The starting design is a 63-residue minibinder that lays two helices against its target, PTS glucose transporter subunit IIA from Verrucomicrobiota. Structures and binding outcomes here all come from computed models of the interface, not from measurement.

Target sequence: MVEEDMLVSDLLSPEQIKLELTSTTRLEAIYEVALLLEHHPCVVELQSFYQAVVARERLQSTYVGEGVAFPHARTDFVKDMVIAVGRSSQGIYFGDAERKVSLIFLLGTPKRLTSHYLALVGGLARLVKDTTVRTQLIQAPTAERFIAVLEEAEKRI

Starting design: NEEAKKEVIKVIKSKEEFSKWIFEILENSPLSKEELKELIILYRFFLAVVREALEDIIEELEE

The predicted pose of the binder on its target:
Amino acid sequence: MVEEDMLVSDLLSPEQIKLELTSTTRLEAIYEVALLLEHHPCVVELQSFYQAVVARERLQSTYVGEGVAFPHARTDFVKDMVIAVGRSSQGIYFGDAERKVSLIFLLGTPKRLTSHYLALVGGLARLVKDTTVRTQLIQAPTAERFIAVLEEAEKRI
Amino acid sequence: NEEAKKEVIKVIKSKEEFSKWIFEILENSPLSKEELKELIILYRFFLAVVREALEDIIEELEE
Repeated sequence: MVEEDMLVSDLLSPEQIKLELTSTTRLEAIYEVALLLEHHPCVVELQSFYQAVVARERLQSTYVGEGVAFPHARTDFVKDMVIAVGRSSQGIYFGDAERKVSLIFLLGTPKRLTSHYLALVGGLARLVKDTTVRTQLIQAPTAERFIAVLEEAEKRI
Repeated sequence: NEEAKKEVIKVIKSKEEFSKWIFEILENSPLSKEELKELIILYRFFLAVVREALEDIIEELEE
């Protein structure tokens, strides 16, 4: 097991990114993003993973400001840490009427990795707080460019 | 056990690092009301994940 923090870009491939979500409601959008992981080798059972994410979202919204949300679950329905990303130009309601989300980072971790997952989440939150990075993610024309933006930002840490 | 202790130490270090970053923003940046509110929301979210990590470690120890 690697003792150093995982990079977000190391966990992504282009099929895990949808650059234009069609859903406009919170749970539909989370499901649309979760479907990107349907065939991911670390996802044991997609529907159970999704239900764990929904259960967590209902306890407290995972909106983190500036149009970003981190719906997530700590569940053994994933074998390793996973990420999927959805982007929406029209915006998705995430809680109250004033919280529109343009970037969803859907996250999963088995319970044994929760401490490593915390480091991953903290790093990702710091990246997306940067307005330049966030603008580049919003404007990325391809999934590959989206990943490259994250990779370049993580190297600057 | 020693494995759980290592996990707690990692949680503490992650929390300290993130909290230091939040503190630096608060000390060094003029923030509008809306910017401050969103920073608090972000920190509150991070602290929720810290709590989740600690609950999982407690569960491991109960096994």

The binder's first helix follows a target helix, with Val11 against target Leu118, Phe18 over Gly122, and Trp21 against Arg126 and Lys129. In the binder's second helix, Phe45 sits among target Thr62, Val64, Phe70, His72 and Val121. Farther along, binder Glu52, Asp56 and Glu59 form salt bridges with target Arg56, Arg74 and Lys111, respectively.

Each step mutates the reference, the best design so far, and its mutations are kept only if the prediction improves. Mutations always refer to the binder.

L42F with R44Q, checked in silico, looks like a large downgrade. Leu42 touches target Val64, and the phenylalanine also reaches Ala125 and Lys129. Gln44 removes a like-charge pairing with target Arg99. Both changes sound helpful, but binder Glu38 and Ile41 lose hold of target Tyr63, perhaps because the ring shifts the helix.

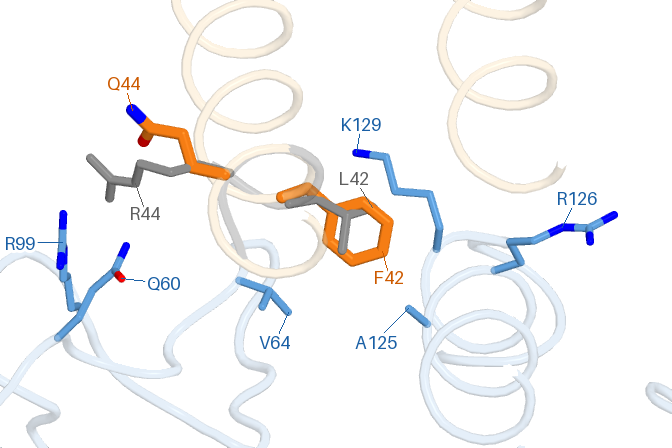
L42F and R44Q near target Gln60, Val64, Arg99, Ala125 and Lys129, with old side chains gray, new ones orange and target residues blue. Each close-up shows one of several predicted models, with close polar atoms joined by dashes; the discussion ignores those that don't recur across predictions.

Modeling suggests that V11Y with E17W costs the binder much of its affinity. Tyr11 keeps the valine's contacts and adds target Thr114 and a hydrogen bond to the Ser115 backbone. Trp17 trades a salt bridge with target Arg126 for packing, while binder Phe18 loses that arginine. Larger side chains may simply displace their neighbors.

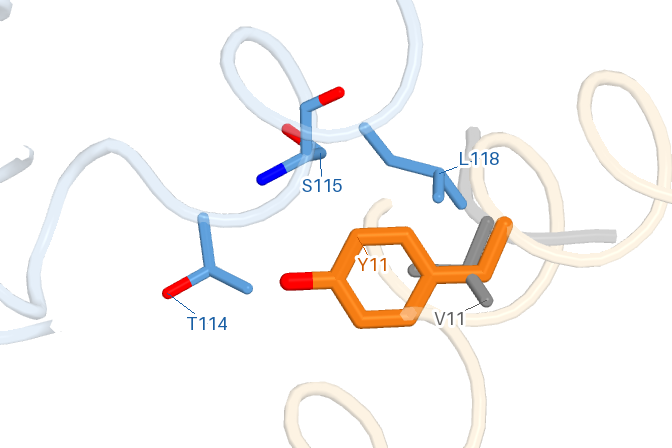
V11Y beside target Thr114, Ser115 and Leu118.

The variant A53R with E60L is predicted to be affinity-lowering. Ala53 rests on target Thr114, and arginine adds hydrogen bonds to that residue and the Lys111 backbone. Position 60 only grazes the target either way. Adding a positive charge and removing a negative one may suit this basic patch poorly.

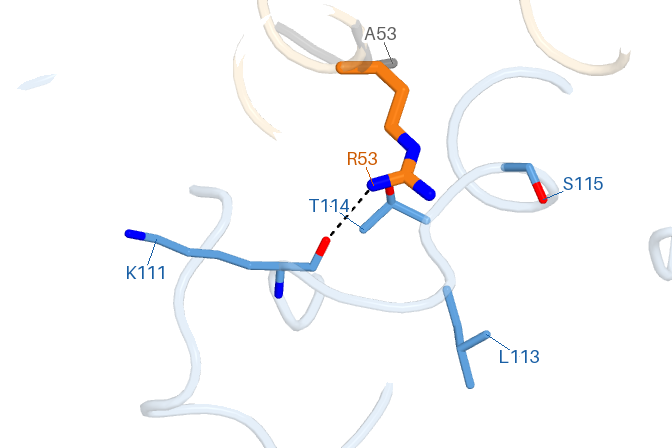
A53R near target Lys111, Thr114 and Ser115.

In silico, F18L with D56H looks like a severe downgrade. Leu18 still covers target Gly122 but no longer reaches Ala125 or Arg126. His56 gives up the aspartate's salt bridge to target Arg74 and hydrogen bond to Thr114, bonding to the Lys111 backbone instead. Either the smaller surface or the missing charge could be responsible.

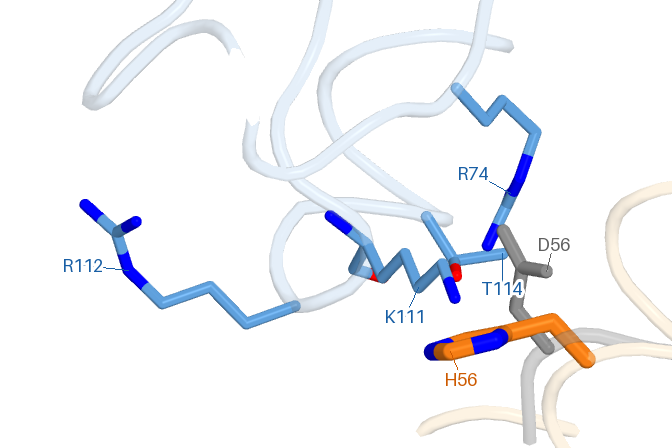
D56H among target Arg74, Lys111 and Thr114.

With V50W and E59W, the modeled binder retains its affinity. Val50 packs against target Leu118, which the tryptophan only brushes, and Trp59 abandons the salt bridge to Lys111. Binder Phe46 gains target Val121 and Ala125, possibly compensating. With no net gain, the starting design remains the reference.

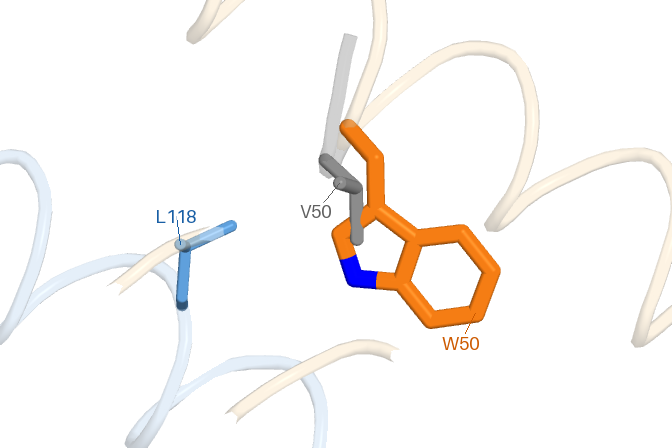
V50W beside target Leu118.

F46W with E60D is classed by the prediction as affinity-lowering. Phe46 spans target Leu118 and Gly122, whereas tryptophan keeps only Leu118. Asp60 loses what was a marginal contact. A glycine leaves a shallow spot on a helix, and the smaller ring may fit it better.

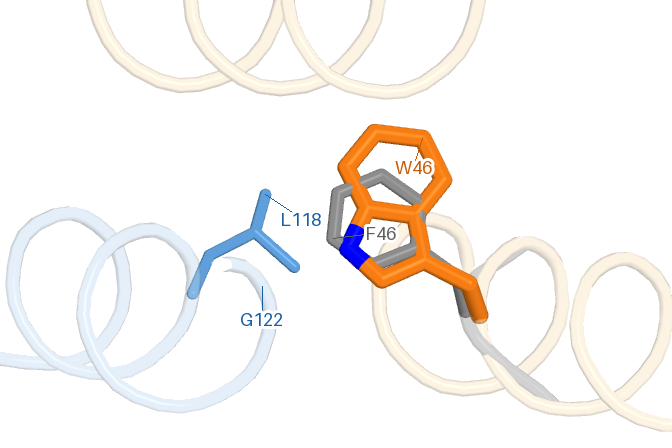
F46W near target Leu118 and Gly122.

Checked computationally, W21Q with F45Y comes out far weaker. Gln21 keeps target Arg126 but loses Lys129. Tyr45 preserves the phenylalanine's packing and adds hydrogen bonds to target His72 and the Phe70 backbone. Those bonds may not repay the cost of burying a hydroxyl, or the loss of tryptophan's broad face may dominate.

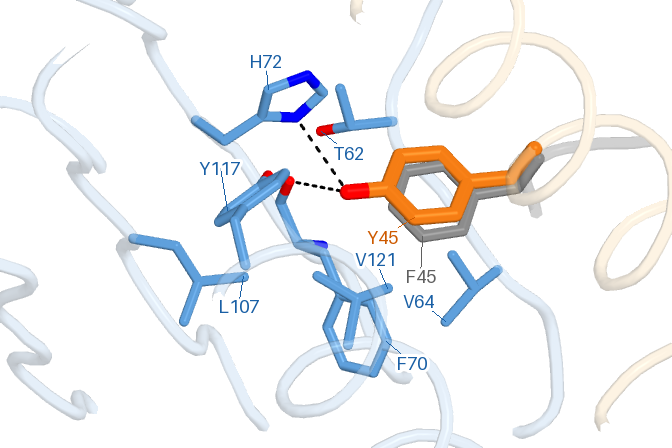
F45Y among target Thr62, Val64, Phe70, His72 and Val121.

Modeling suggests that affinity falls sharply upon E38H and F45M. Glu38 hydrogen-bonds to target Tyr63 and the Glu66 backbone, while histidine merely touches Gly65. Met45 keeps target Val64 and Phe70 but loses Thr62, His72 and Val121. A flexible chain probably fills this pocket less well than a flat ring.

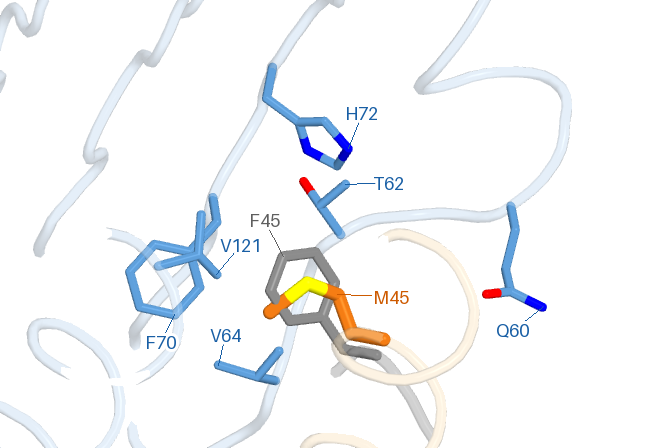
F45M with target Thr62, Val64, Phe70, His72 and Val121.

V11H with E38S is rated affinity-lowering in the models. His11 adds target Thr114 to the valine's contacts. Ser38 removes the repulsion from target Glu66, but also the glutamate's hydrogen bonds and its packing on Gly65. Serine may be too small to engage this loop.

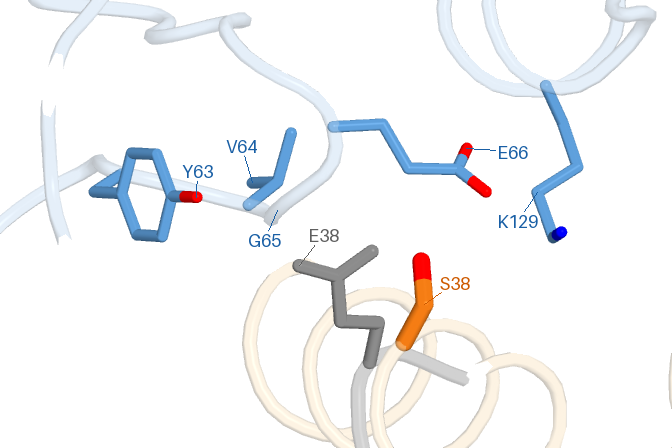
E38S beside target Tyr63, Gly65 and Glu66.

E17D with E60P looks like a wash in silico. The shorter Asp17 loses the salt bridge to target Arg126, and Pro60 makes no lasting contact. That bridge appears dispensable, as exposed ion pairs often are, since water competes for both charges. The reference is unchanged.

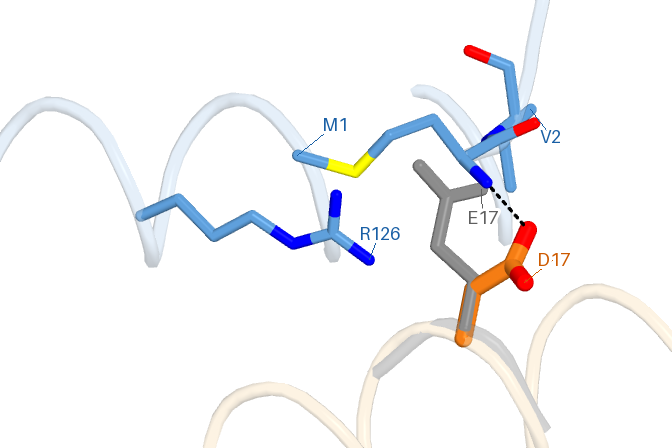
E17D near target Arg126.

Upon F18Y and F45H, the binder is predicted to lose affinity. Tyr18 stays on target Gly122 and Ala125 but loses Arg126. His45 keeps target Thr62, Val64 and Phe70 while letting go of His72 and Val121. A smaller, more polar ring is plausibly a poor match for a largely nonpolar pocket.

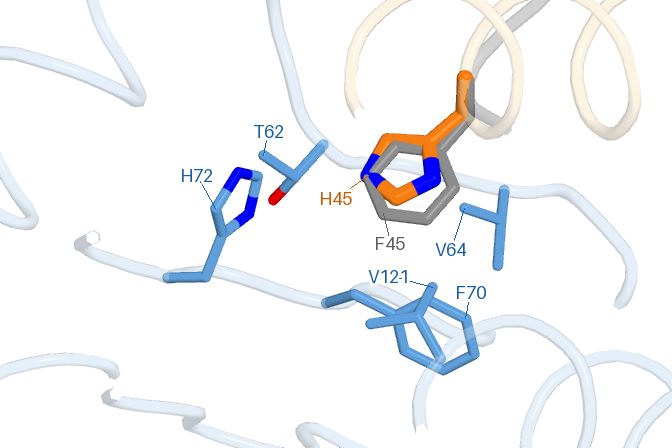
F45H among target Thr62, Val64, Phe70, His72 and Val121.

The models mark F45L with D56Q as strongly affinity-lowering. Leu45 also falls short of target His72 and Val121, which suggests that hydrophobicity alone is not enough. Gln56 still lies against target Arg74 and Lys111, but without the salt bridge or the hydrogen bond to Thr114. Both mutations remove interactions, so the blame cannot be divided.

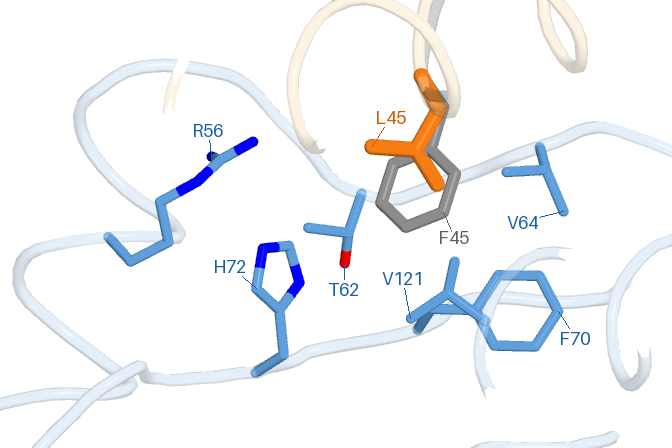
F45L with target Thr62, Val64, Phe70, His72 and Val121.

L42W with E52Y, tested in silico, looks like a major downgrade. The variant finds no reliable placement on the target, so its contacts cannot be read. In the reference, Leu42 touches target Val64, and Glu52 pairs with Arg56 and hydrogen-bonds to His72. Crowding and loss of charge are both possible causes.

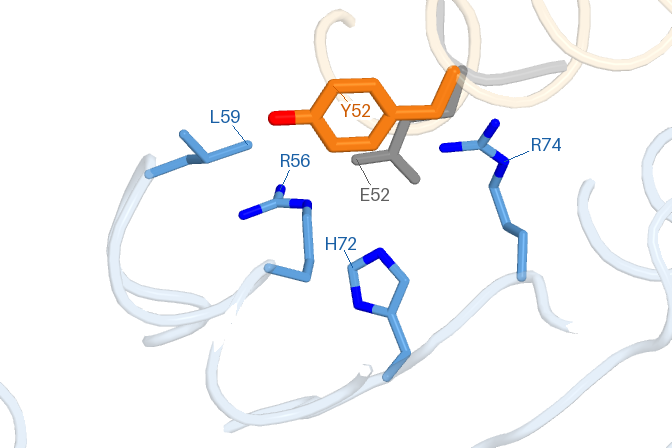
E52Y, laid onto the reference pose, near target Arg56, His72 and Arg74.

Modeling suggests that F45W with E60Q weakens binding. Trp45 reaches target Ala125 but loses His72, and Gln60 gains a hydrogen bond to the target's Lys111 backbone. Binder Glu38 and Ile41 again lose their hold on target Tyr63, so the larger ring may nudge the helix out of position.

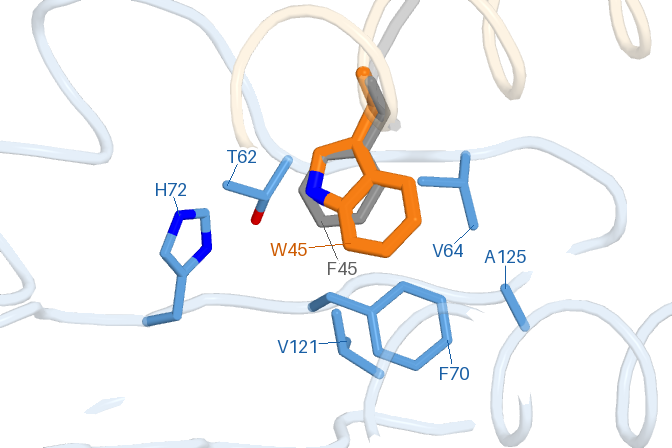
F45W among target Thr62, Val64, Phe70, His72, Val121 and Ala125.

E7R with L42Q is computed to be affinity-lowering. Glu7 scarcely meets the target, whereas arginine hydrogen-bonds to Thr114 and the Lys111 backbone, and binder Asp56 loses its own bond to Thr114. Gln42 swaps packing on target Val64 for a hydrogen bond to the Ala125 backbone. The new polar contacts seem not to cover these losses.

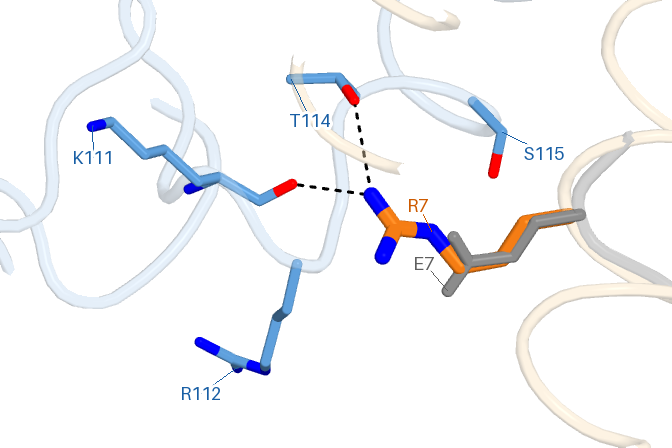
E7R near target Lys111, Arg112 and Thr114.

In silico, W21D with E52W looks like a steep downgrade. Here too the bound arrangement is too uncertain to interpret. The mutations remove the ring lying against target Arg126 and Lys129 and the carboxylate paired with Arg56, and either could matter.

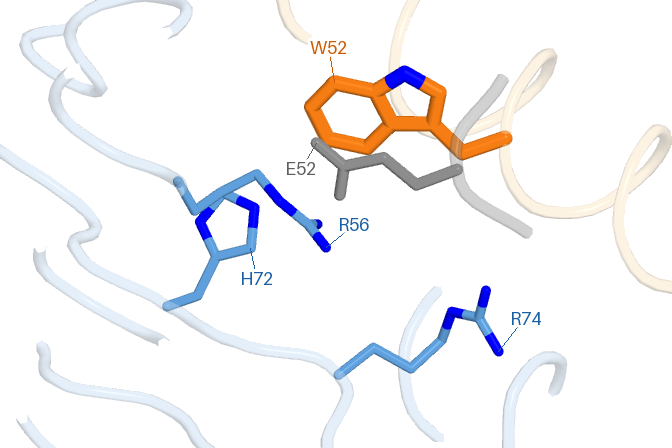
E52W near target Arg56, His72 and Arg74.

With I41M and E52K, modeled affinity drops heavily. Met41 keeps target Tyr63 but loses Val64. Lys52 forfeits the glutamate's bonds to target Arg56 and His72 and puts a positive charge beside Arg74. Together with the aromatic replacements, this suggests that the site wants an acid, though position 52 never changes alone.

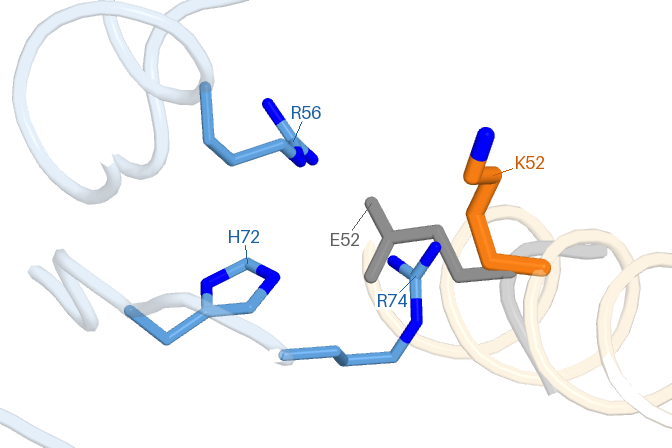
E52K beside target Arg56, His72 and Arg74.

The variant S14E with A53I is predicted to be affinity-enhancing. Glu14 extends the serine's contact with target Leu118 to Ala119. Ile53 reaches beyond target Thr114 to Arg74 and Leu118, and binder Glu7, Val11 and Ile57 also gain contact with Thr114. Isoleucine plausibly fills space that alanine leaves empty, without arginine's charge, although Glu14 may share the credit. This design becomes the reference.

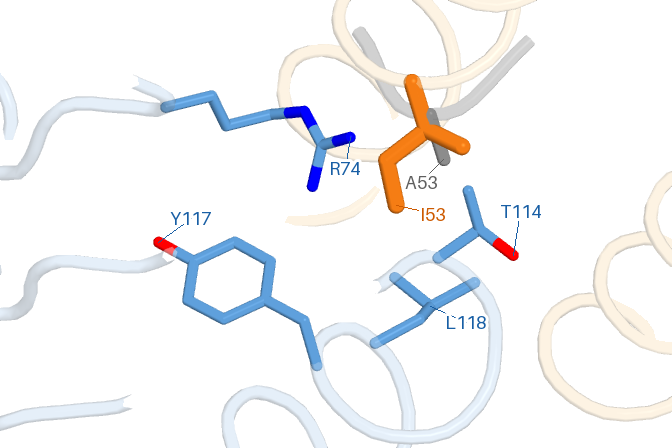
A53I among target Arg74, Thr114, Tyr117 and Leu118.

E34K with E38F, checked in silico against this new reference, looks like an upgrade. Glu34 has no lasting contact, but lysine forms a salt bridge with target Glu66. Phe38 gives up a backbone hydrogen bond, removes the like charge beside Glu66, and spreads across target Val64, Gly65, Glu66, Val128 and Lys129. Histidine and serine also remove that charge, so the broad packing or the new bridge is the likelier source of the gain. Both mutations are kept.

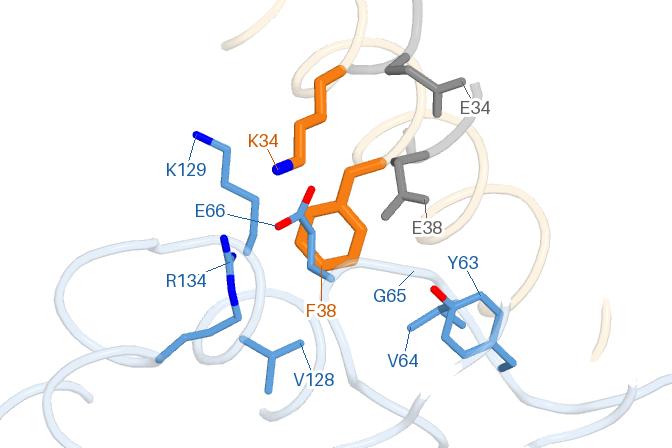
E38F and E34K near target Val64, Gly65, Glu66, Val128 and Lys129.

The best design overall carries S14E, E34K, E38F and A53I. It is predicted to bind far better than the start, with a confidently modeled interface.

Final design: NEEAKKEVIKVIKEKEEFSKWIFEILENSPLSKKELKFLIILYRFFLAVVREILEDIIEELEE

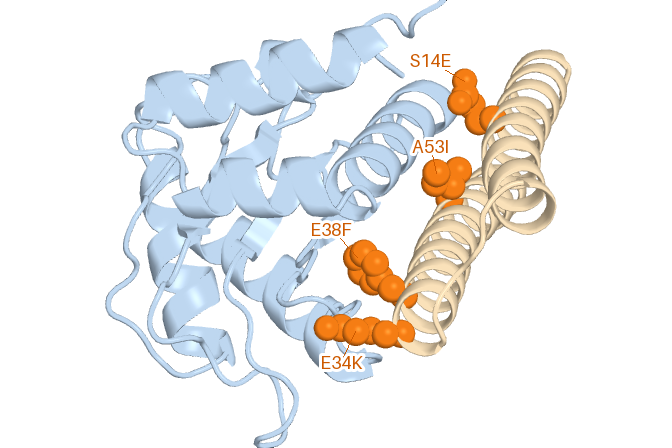
The final complex, with the target pale blue, the binder pale orange and side chains that differ from the start as orange spheres.

For this target, the predictions favor a nonpolar core flanked by matched charges, with the caution that every mutation is judged in a pair. The core centers on binder Phe45, in the pocket around target Val64, Phe70 and Val121, where every smaller, larger or more polar replacement belongs to a weaker predicted variant. Binder Phe18 and Phe46 cover target Gly122, Trp21 lies along Arg126 and Lys129, and Leu42 suits the space by Val64. Extra nonpolar bulk appears welcome at binder positions 38 and 53, as phenylalanine and isoleucine.

The favored charges are binder Glu52 and Asp56 facing target Arg56 and Arg74, and binder Lys34 facing target Glu66. Binder Glu14 is compatible with the surface at target Leu118 and Ala119, while the salt bridges from binder positions 17 and 59 seem optional. The models argue against positive residues near target Arg74 and Lys111, large rings at binder positions 11, 42 and 52, and new hydrogen bonds bought at the cost of existing packing.